# Tuning a minibinder for a plasmid stabilization protein

The target is a plasmid stabilization system protein from Planctomycetia.

Target sequence: MSFRLNVTNRARDDITRNASWWAENHSLDEALTWYDSVYDQLNELLAFPESHGLAAENDAFPYELREKLVGGKKRTYRAIFTIEGAEIRVLTIRRAAQRAITPDDA

Starting binder sequence: KKKKKKKKKKKKLKKKFKKLLKEAKKLLEENDDDDEEAEYIRRAAKFGSGLLRLGNFDGLKKVIQVLENYIQKRQ

This is the structural model for those sequences.
Amino acid sequence: MSFRLNVTNRARDDITRNASWWAENHSLDEALTWYDSVYDQLNELLAFPESHGLAAENDAFPYELREKLVGGKKRTYRAIFTIEGAEIRVLTIRRAAQRAITPDDA
Amino acid sequence: KKKKKKKKKKKKLKKKFKKLLKEAKKLLEENDDDDEEAEYIRRAAKFGSGLLRLGNFDGLKKVIQVLENYIQKRQ
């Protein structure tokens, strides 16, 4: 419980944008369920943030990047985050098929 | 003409959402935090605020409907 979670504006916008896909392609109820589940899954980082593996982009960044799979089996997303001291900073939420992020993206 | 009508629709939706959000928040303050419907409405309100920020008015219409239904049930 020594960590605090910082979901950046970029990551929050990514979550909302992806939830709107659920609303458009399924239903508002499913979109809200997905939306809530993603935030719950991000909060799970508070327990053991270093148990999550390094992101594929890690070597391109000047700091350590990690990833957690979120969303669910139907449509899986990568929550890309870094740990700085007691802060867990979620930089972005991306689909697995999206291009690798770069430091300029973060 | 088309552009002006579309811009007026978006402004009207934004105003309606903000009004409904204020009314819904007022009702939510009167309810038990363990109420499943109240929690659903809190999540819808948060999502709607995000949609407005992104300018996703198609999605915002869906949230507006949910908030309207909640408020109507309480009156």
């Amino acid at each position: 419980m020594s960590f605090r979670l910082n979901v950046t504006n970029r990551a929050r916008d990514d979550i909302t944008r992806n939830a709107s896909w659920w609303a458009e392609n399924h239903s508002l109820d499913e979109a809200l369920t997905w939306y809530d589940s993603v935030y719950d899954q991000l909060n799970e980082l508070l327990a053991f943030p270093e148990s999550h593996g390094l992101a594929a982009e890690n070597d391109a960044f000047p700091y350590e990047l990690r990833e957690k799979l979120v969303g669910g089996k139907k449509r899986t997303y990568r929550a890309i985050f870094t740990i700085e001291g007691a802060e867990i900073r979620v930089l972005t939420i991306r689909r697995a098929a999206q291009r690798a992020i770069t430091p300029d993206d973060a | 003409k088309k552009k002006k009508k579309k811009k007026k629709k978006k402004k009207k939706l934004k105003k309606k959402f903000k009004k409904l959000l204020k009314e819904a928040k007022k009702l939510l303050e009167e309810n038990d935090d363990d109420d499943e419907e109240a929690e659903y409405i809190r999540r819808a309100a948060k999502f709607g605020s995000g949609l407005l920020r992104l300018g996703n008015f198609d999605g915002l219409k869906k949230v507006i409907q949910v908030l309207e239904n909640y408020i109507q049930k309480r009156q």

All structures and binding effects here are computed, not measured.

## Helix 3 and the middle of helix 2

Are the binder mutations Leu51→Ala and Val66→Met neutral for binding?

Prediction: No, they are detrimental. Leu51 rests against the target's Thr16, which alanine only grazes. Met66 reaches the target's Leu28 better than valine does, but apparently not enough to compensate. The starting design remains the current lead.

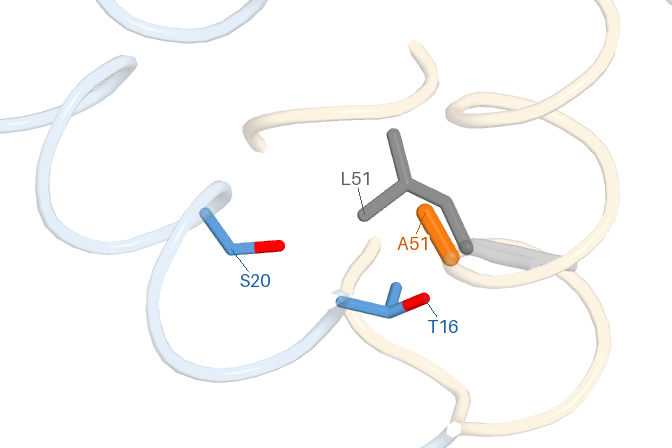
Leu51→Ala near the target's Thr16 and Ser20, with the old side chain gray, the new one orange and target residues blue. Here and below, any dashes link polar atoms that lie close in one sampled model; the text counts only contacts that most of the models share.

What do Gly59→Ala and Val66→Ala do to binding?

Prediction: It strengthens, and this variant becomes the current lead. Ala59 brushes the target's Ser20 and Ala23, where glycine had no lasting contact, while position 66 still just skims the target's Leu28. Alanine suits helices better than either original residue, so both mutations may help.

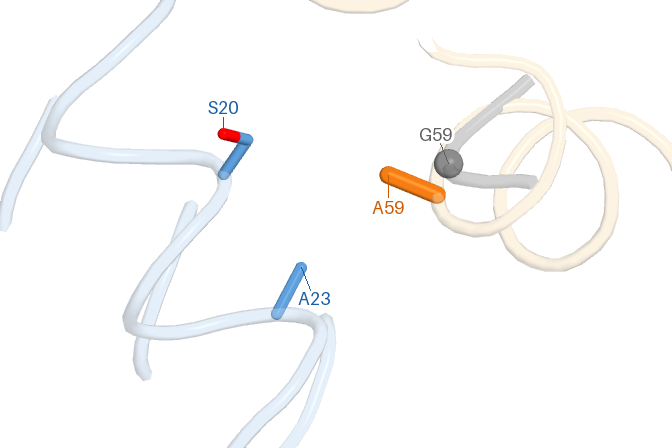
Gly59→Ala beside the target's Ser20 and Ala23.

What happens to affinity with Phe47→Met and Asn56→Gln?

Prediction: It rises, and both mutations are kept. Met47 covers less than the ring did, retaining only the target's Ala31, Leu32 and Tyr35. Gln56 gives up a hydrogen bond to the target's Glu24 but keeps one to Ser20, and now nestles against that serine, as does the binder's Leu51. A slimmer residue 47 may let its neighbors settle closer.

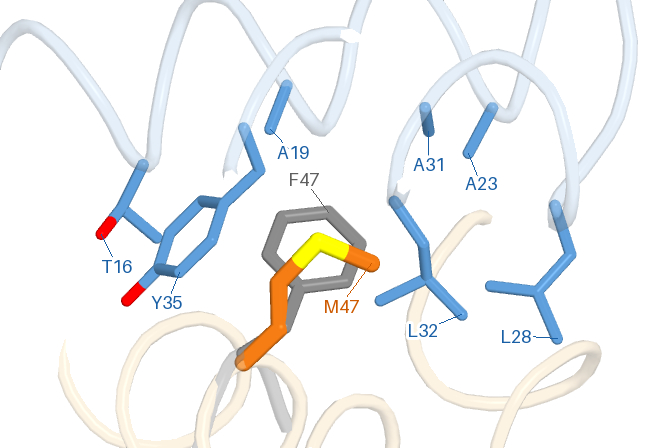
Phe47→Met among target residues including Ala31, Leu32 and Tyr35.

Is the combination of Tyr40→Asp, Lys62→Arg and Ala66→Pro neutral?

Prediction: No, it is severely detrimental, and no reliable complex emerges. Tyr40 lay against the target's Asp29 and Leu32, while Lys62 hydrogen-bonded to the backbone of the target's Ala23. Asp40 might be repelled by that aspartate, and proline could strain helix 3.

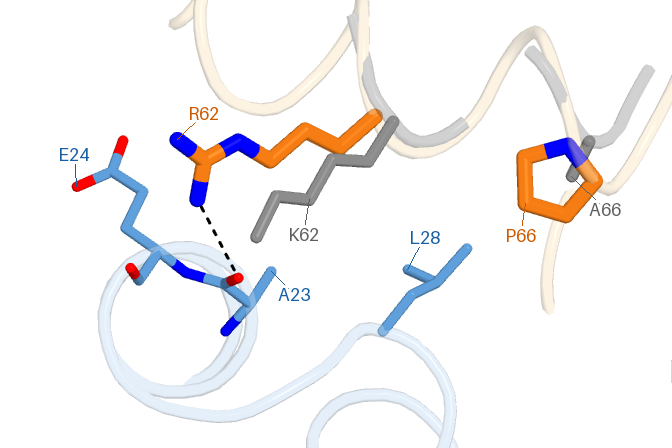
Lys62→Arg and Ala66→Pro near the target's Ala23, Glu24 and Leu28.

## Along helix 2

How do Tyr40→Leu and Leu54→Glu affect binding?

Prediction: It becomes much weaker. Leu40 keeps the target's Leu32 but loses Asp29. Glu54 still touches the target's Asp13 and Thr16, but now sets negative charge beside that aspartate, whose salt bridge to the binder's Arg53 disappears. Repulsion is a plausible contributor.

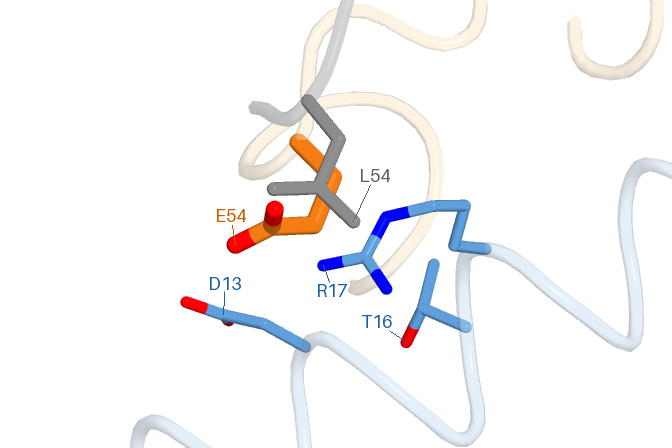
Leu54→Glu by the target's Asp13, Thr16 and Arg17.

Where does affinity go with Ala44→Tyr, Met47→Tyr and Arg53→Asn?

Prediction: It falls sharply. Both tyrosines reach the target's Leu28, and Tyr47 hydrogen-bonds to its Ser20. However, the binder's Leu51 and Gln56 stop fitting snugly against that serine, and Asn53 cannot replace arginine's salt bridge to the target's Asp13. The rings may be crowding out their neighbors.

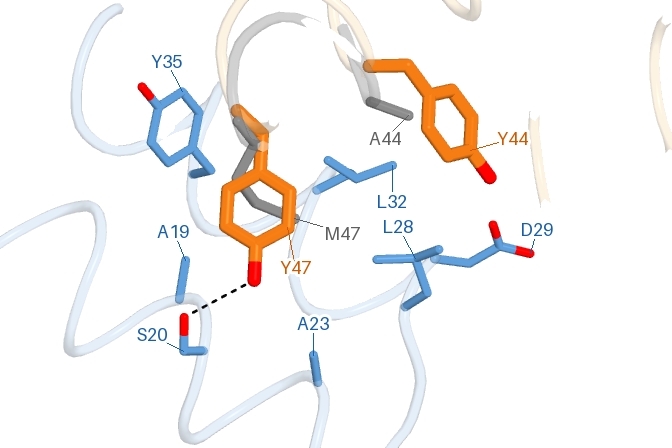
Met47→Tyr and Ala44→Tyr among target residues including Ser20, Leu28 and Leu32.

Do Ala44→Ile and Met47→Asn leave binding unchanged?

Prediction: No, they weaken it greatly, leaving the binder without a dependable placement. Both original residues touched the target's Leu32. Polar asparagine probably suits this oily patch poorly, and branched isoleucine may not fit where alanine did.

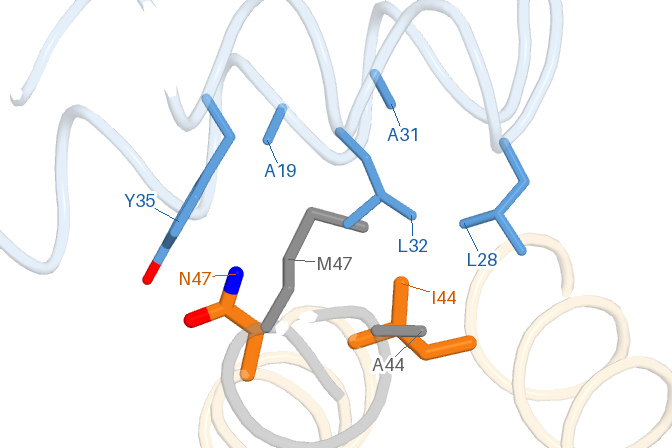
Met47→Asn and Ala44→Ile overlaid on the earlier pose, near the target's Leu28, Leu32 and Tyr35.

What consequence do Leu13→Ile, Met47→Leu and Gly50→Pro have for binding?

Prediction: It strengthens, making this the current lead. Leu47 trades the target's Ala31 for Ala19 while keeping Leu32 and Tyr35. Pro50 presses against the target's Thr16, which glycine hardly reached, and binder position 13 stays off the interface.

The binder's Lys46 also gains a salt bridge to the target's Asp36, although Arg53 loses its own to Asp13. Proline often disrupts helices, but its added nonpolar contact may help here. No mutation can be credited alone.

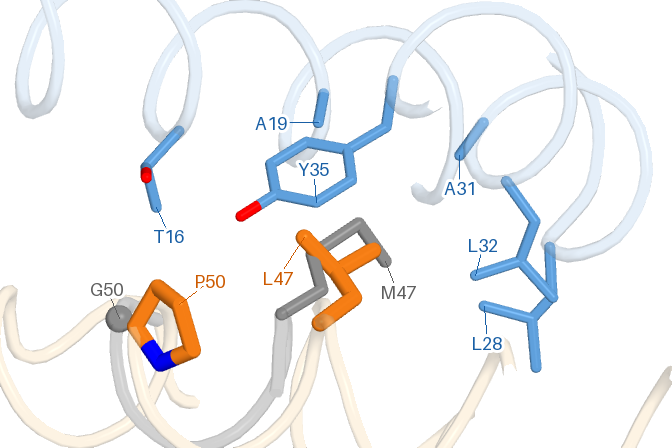
Met47→Leu and Gly50→Pro near the target's Thr16, Ala19, Leu32 and Tyr35.

## The rim and the central patch

How does affinity respond to Glu39→Gln and Gln65→Glu?

Prediction: It holds about steady, and the current lead stays. Neither position has a persistent target contact before or after. The salt bridge from the binder's Arg53 to the target's Asp13 returns without evident benefit.

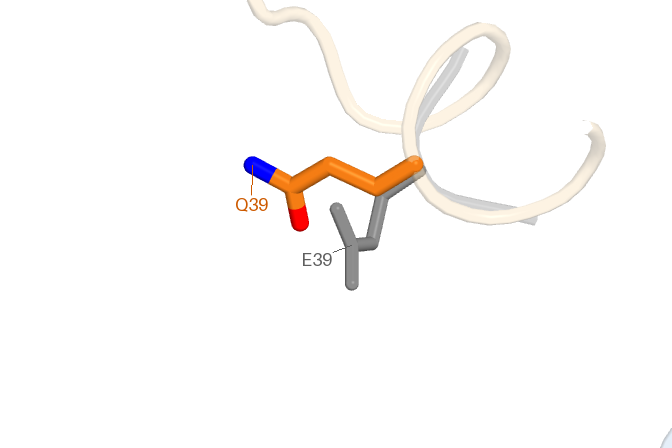
Glu39→Gln, with no target residue close enough to draw.

Are Leu51→Met and Asp58→Glu neutral for binding?

Prediction: Yes, roughly, so neither is adopted. Met51 keeps the target's Ser20 but lets go of Thr16. Glu58 still touches the target's Glu24, without aspartate's close approach of like charges. Elsewhere, the binder's Ala59 gains a backbone hydrogen bond to that glutamate while Lys46 loses its salt bridge, so the effects may cancel.

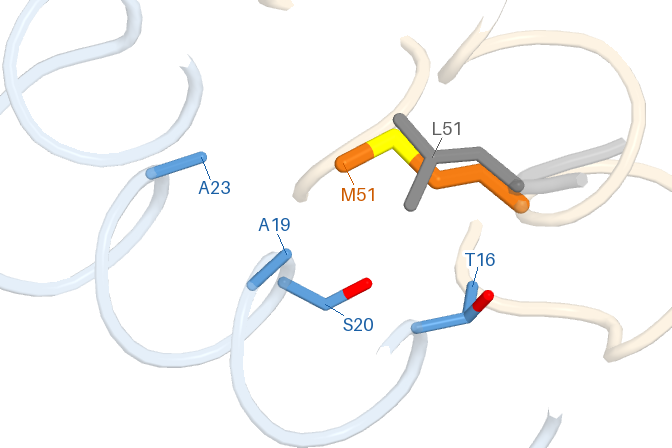
Leu51→Met near the target's Thr16, Ala19, Ser20 and Ala23.

What do Leu47→Ile and Ala66→Pro do to binding?

Prediction: It weakens. Ile47 holds the target's Leu32 and Tyr35 but misses Ala19, perhaps because it branches closer to the backbone. Pro66 moves against the target's Leu28, while the binder's Tyr40 loses that contact.

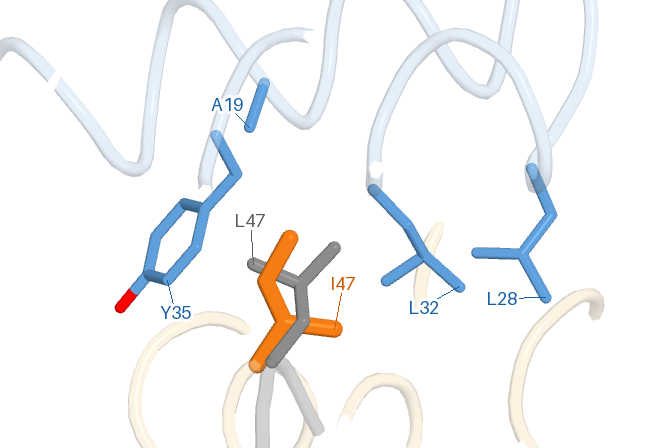
Leu47→Ile among the target's Ala19, Leu28, Leu32 and Tyr35.

What happens to affinity with Arg43→Met and Ala59→Tyr?

Prediction: It drops steeply, with no trustworthy binding arrangement. Arg43 formed a salt bridge to the target's Asp36 and hydrogen bonds to its Thr33 and the Leu32 backbone, which methionine cannot reproduce. Tyrosine may also be too large for the spot where Ala59 met the target's Ser20.

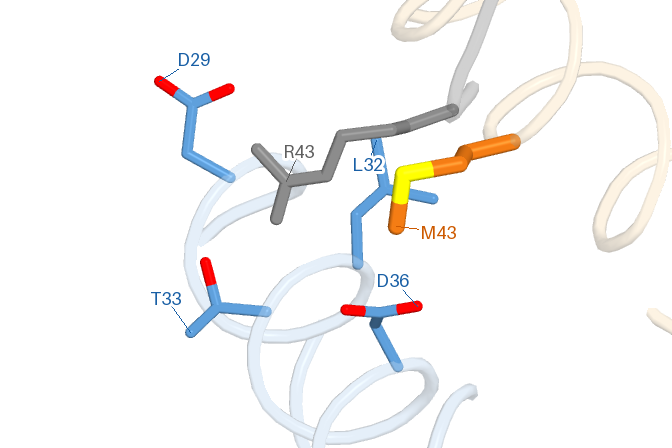
Arg43→Met near the target's Asp29, Leu32, Thr33 and Asp36.

Is combining Tyr40→Leu, Leu47→Ile and Pro50→Phe a neutral change?

Prediction: No, it is highly detrimental, and the docking becomes uncertain. The original residues covered a target stretch including Thr16, Ala19, Leu28 and Leu32. Phenylalanine may crowd that threonine, but the other mutations both appeared in variants predicted to be weaker, so blame is hard to assign.

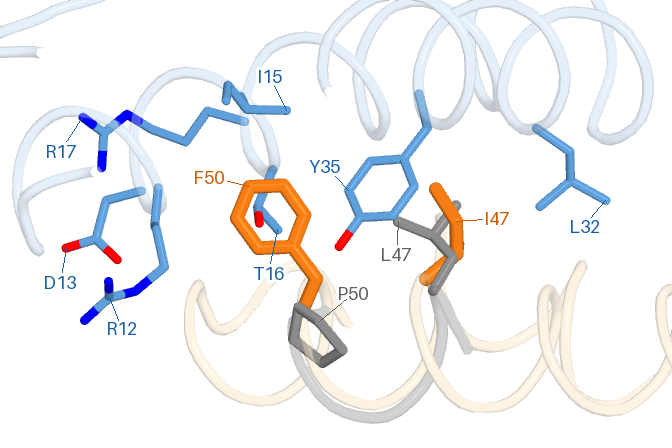
Leu47→Ile and Pro50→Phe overlaid on the earlier pose, near the target's Thr16, Leu32 and Tyr35.

## Small residues and polar anchors

How do Lys46→His and Ala59→Tyr affect binding?

Prediction: It weakens greatly, and no convincing complex forms. Shorter, mostly uncharged histidine is unlikely to preserve lysine's salt bridge to the target's Asp36. Both variants carrying Tyr59 lose their placement, which suggests little room beside the target's Ser20.

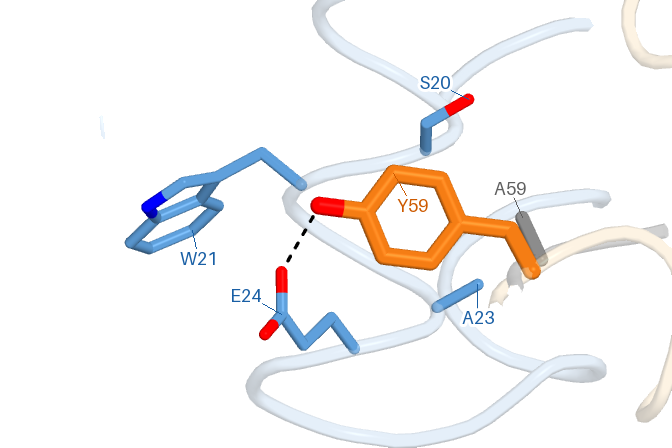
Ala59→Tyr by the target's Ser20, Trp21, Ala23 and Glu24.

Where does affinity go with Ala44→Gly and Leu51→Glu?

Prediction: Far down, with the binder's position unresolved. Glycine removes alanine's light touch on the target's Leu28 and Leu32 and may loosen helix 2. Glutamate puts a charge where leucine lay against the target's Thr16 and Ser20, and burying it would probably be costly.

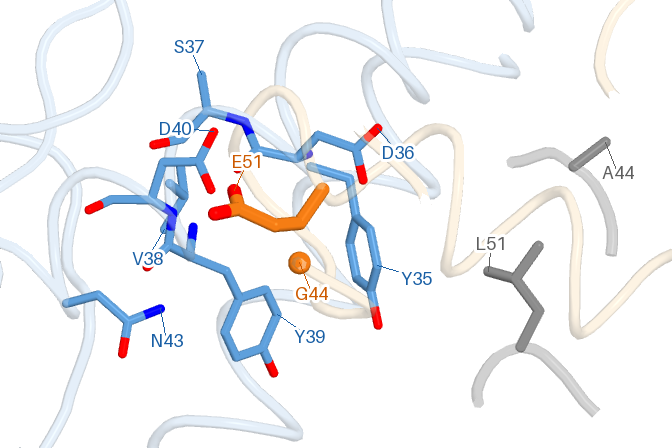
Leu51→Glu and Ala44→Gly overlaid on the earlier pose, with target residues including Tyr35, Asp36 and Tyr39.

Do Leu54→Asn, Ala59→Asn and Lys62→Ile leave binding unchanged?

Prediction: No, they are very damaging, and no credible fit is found. Leu54 covered the target's Asp13 and Thr16, Ala59 its Ser20, and Lys62 hydrogen-bonded to its Ala23 backbone. Isoleucine cannot make that bond, and the asparagines may be too polar for these close contacts.

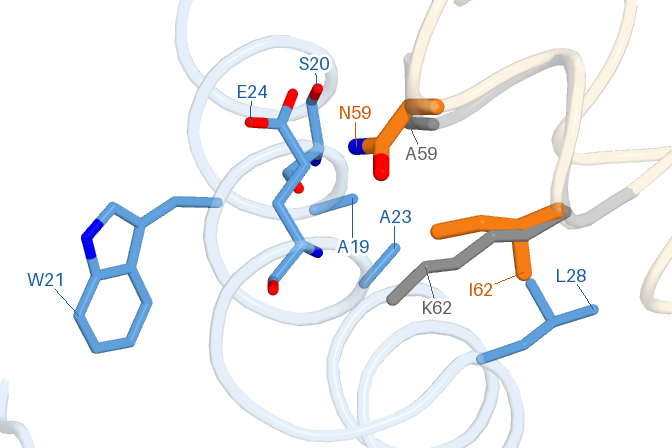
Lys62→Ile and Ala59→Asn overlaid on the earlier pose, near the target's Ser20, Ala23 and Glu24.

What consequence do Arg43→His and Gln56→Ser have for binding?

Prediction: It becomes far weaker. His43 touches the target's Leu32 and hydrogen-bonds to Asp36, but arginine's other hydrogen bonds and salt bridge vanish, as does the bridge from the binder's Lys46. Ser56 loses glutamine's hydrogen bond to the target's Ser20. Both replacements seem too short.

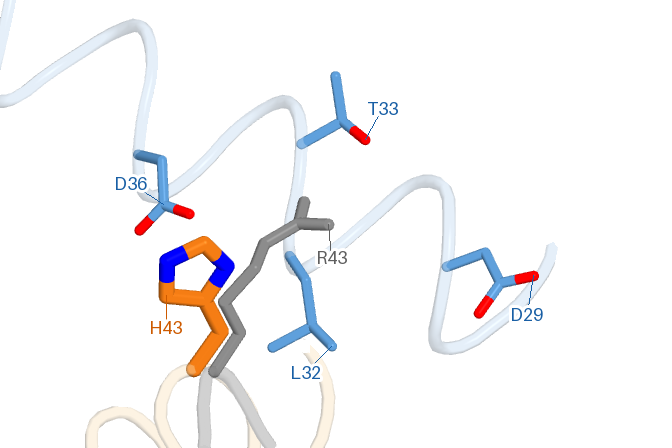
Arg43→His near the target's Leu32, Thr33 and Asp36.

How does affinity respond to Arg43→Met and Ala66→Leu?

Prediction: It falls. Met43 lies against the target's Leu32 and Asp36 without arginine's polar bonds. Leu66 reaches the target's Leu28 as the binder's Tyr40 loses it. The complex survives with Met43 here, further implicating Tyr59 in their earlier pairing.

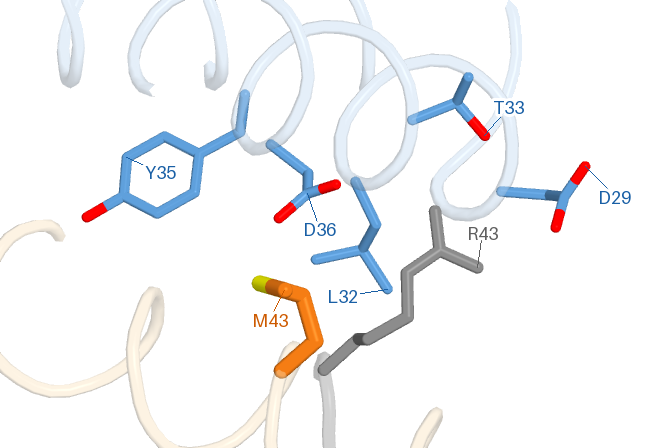
Arg43→Met alongside the target's Leu32, Thr33, Tyr35 and Asp36.

Are Tyr40→Lys and Ile41→Ala neutral for binding?

Prediction: Yes, approximately, and the current lead stands. Lys40 exchanges tyrosine's contact with the target's Leu28, Asp29 and Leu32 for a salt bridge to Asp29, apparently an even trade. Binder position 41 has no stable target contact either way.

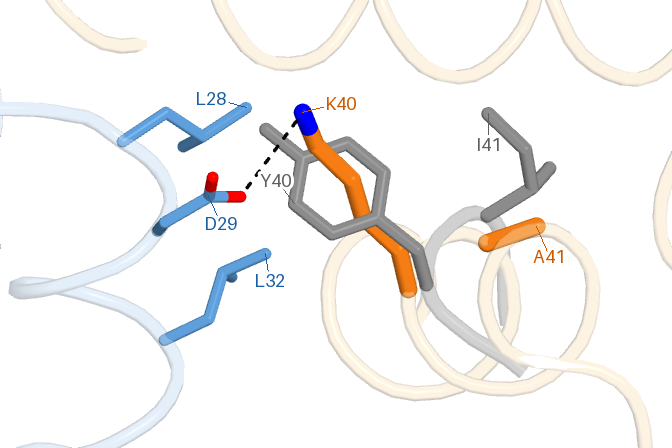
Tyr40→Lys and Ile41→Ala near the target's Leu28, Asp29 and Leu32.

## What this target wants

The best design carries Leu13→Ile, Phe47→Leu, Gly50→Pro, Asn56→Gln, Gly59→Ala and Val66→Ala. It is predicted to bind far better than the start, with a confidently modelled interface.

Final binder sequence: KKKKKKKKKKKKIKKKFKKLLKEAKKLLEENDDDDEEAEYIRRAAKLGSPLLRLGQFDALKKVIQALENYIQKRQ

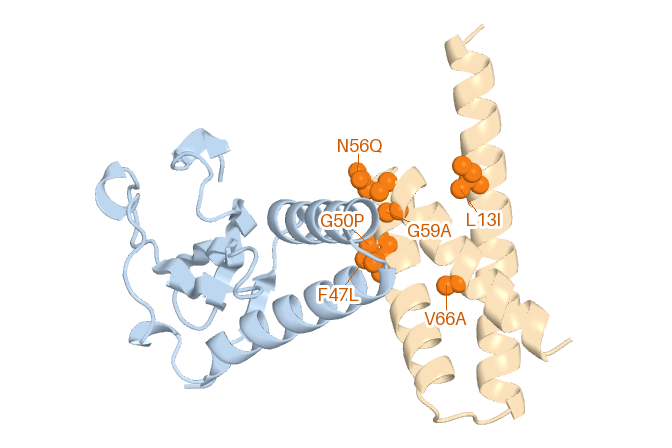
The final complex, with the target pale blue, the binder pale orange and side chains that differ from the start as orange spheres.

Since mutations came in groups, preferences at single positions are inferences. The predictions favor a compact nonpolar center: binder Leu47 against the target's Ala19, Leu32 and Tyr35, with Pro50, Leu51 and Leu54 around the target's Thr16. Methionine also appears acceptable at 51. Alanine is favored at binder positions 44, 59 and 66.

Around that center, the predictions favor long polar side chains. The binder's Arg43 and Lys46 pair with the target's Asp36, Gln56 bonds to its Ser20, and Lys62 to its Ala23 backbone. Binder position 40 can take tyrosine for surface contact or, apparently, lysine for the target's Asp29.

The predictions argue against acidic residues at binder positions 40, 51 and 54, bulky rings at 44, 50 and 59, and replacing Arg43. Extra contact alone is no guide: every variant that brings position 66 firmly against the target's Leu28 is predicted to bind more weakly.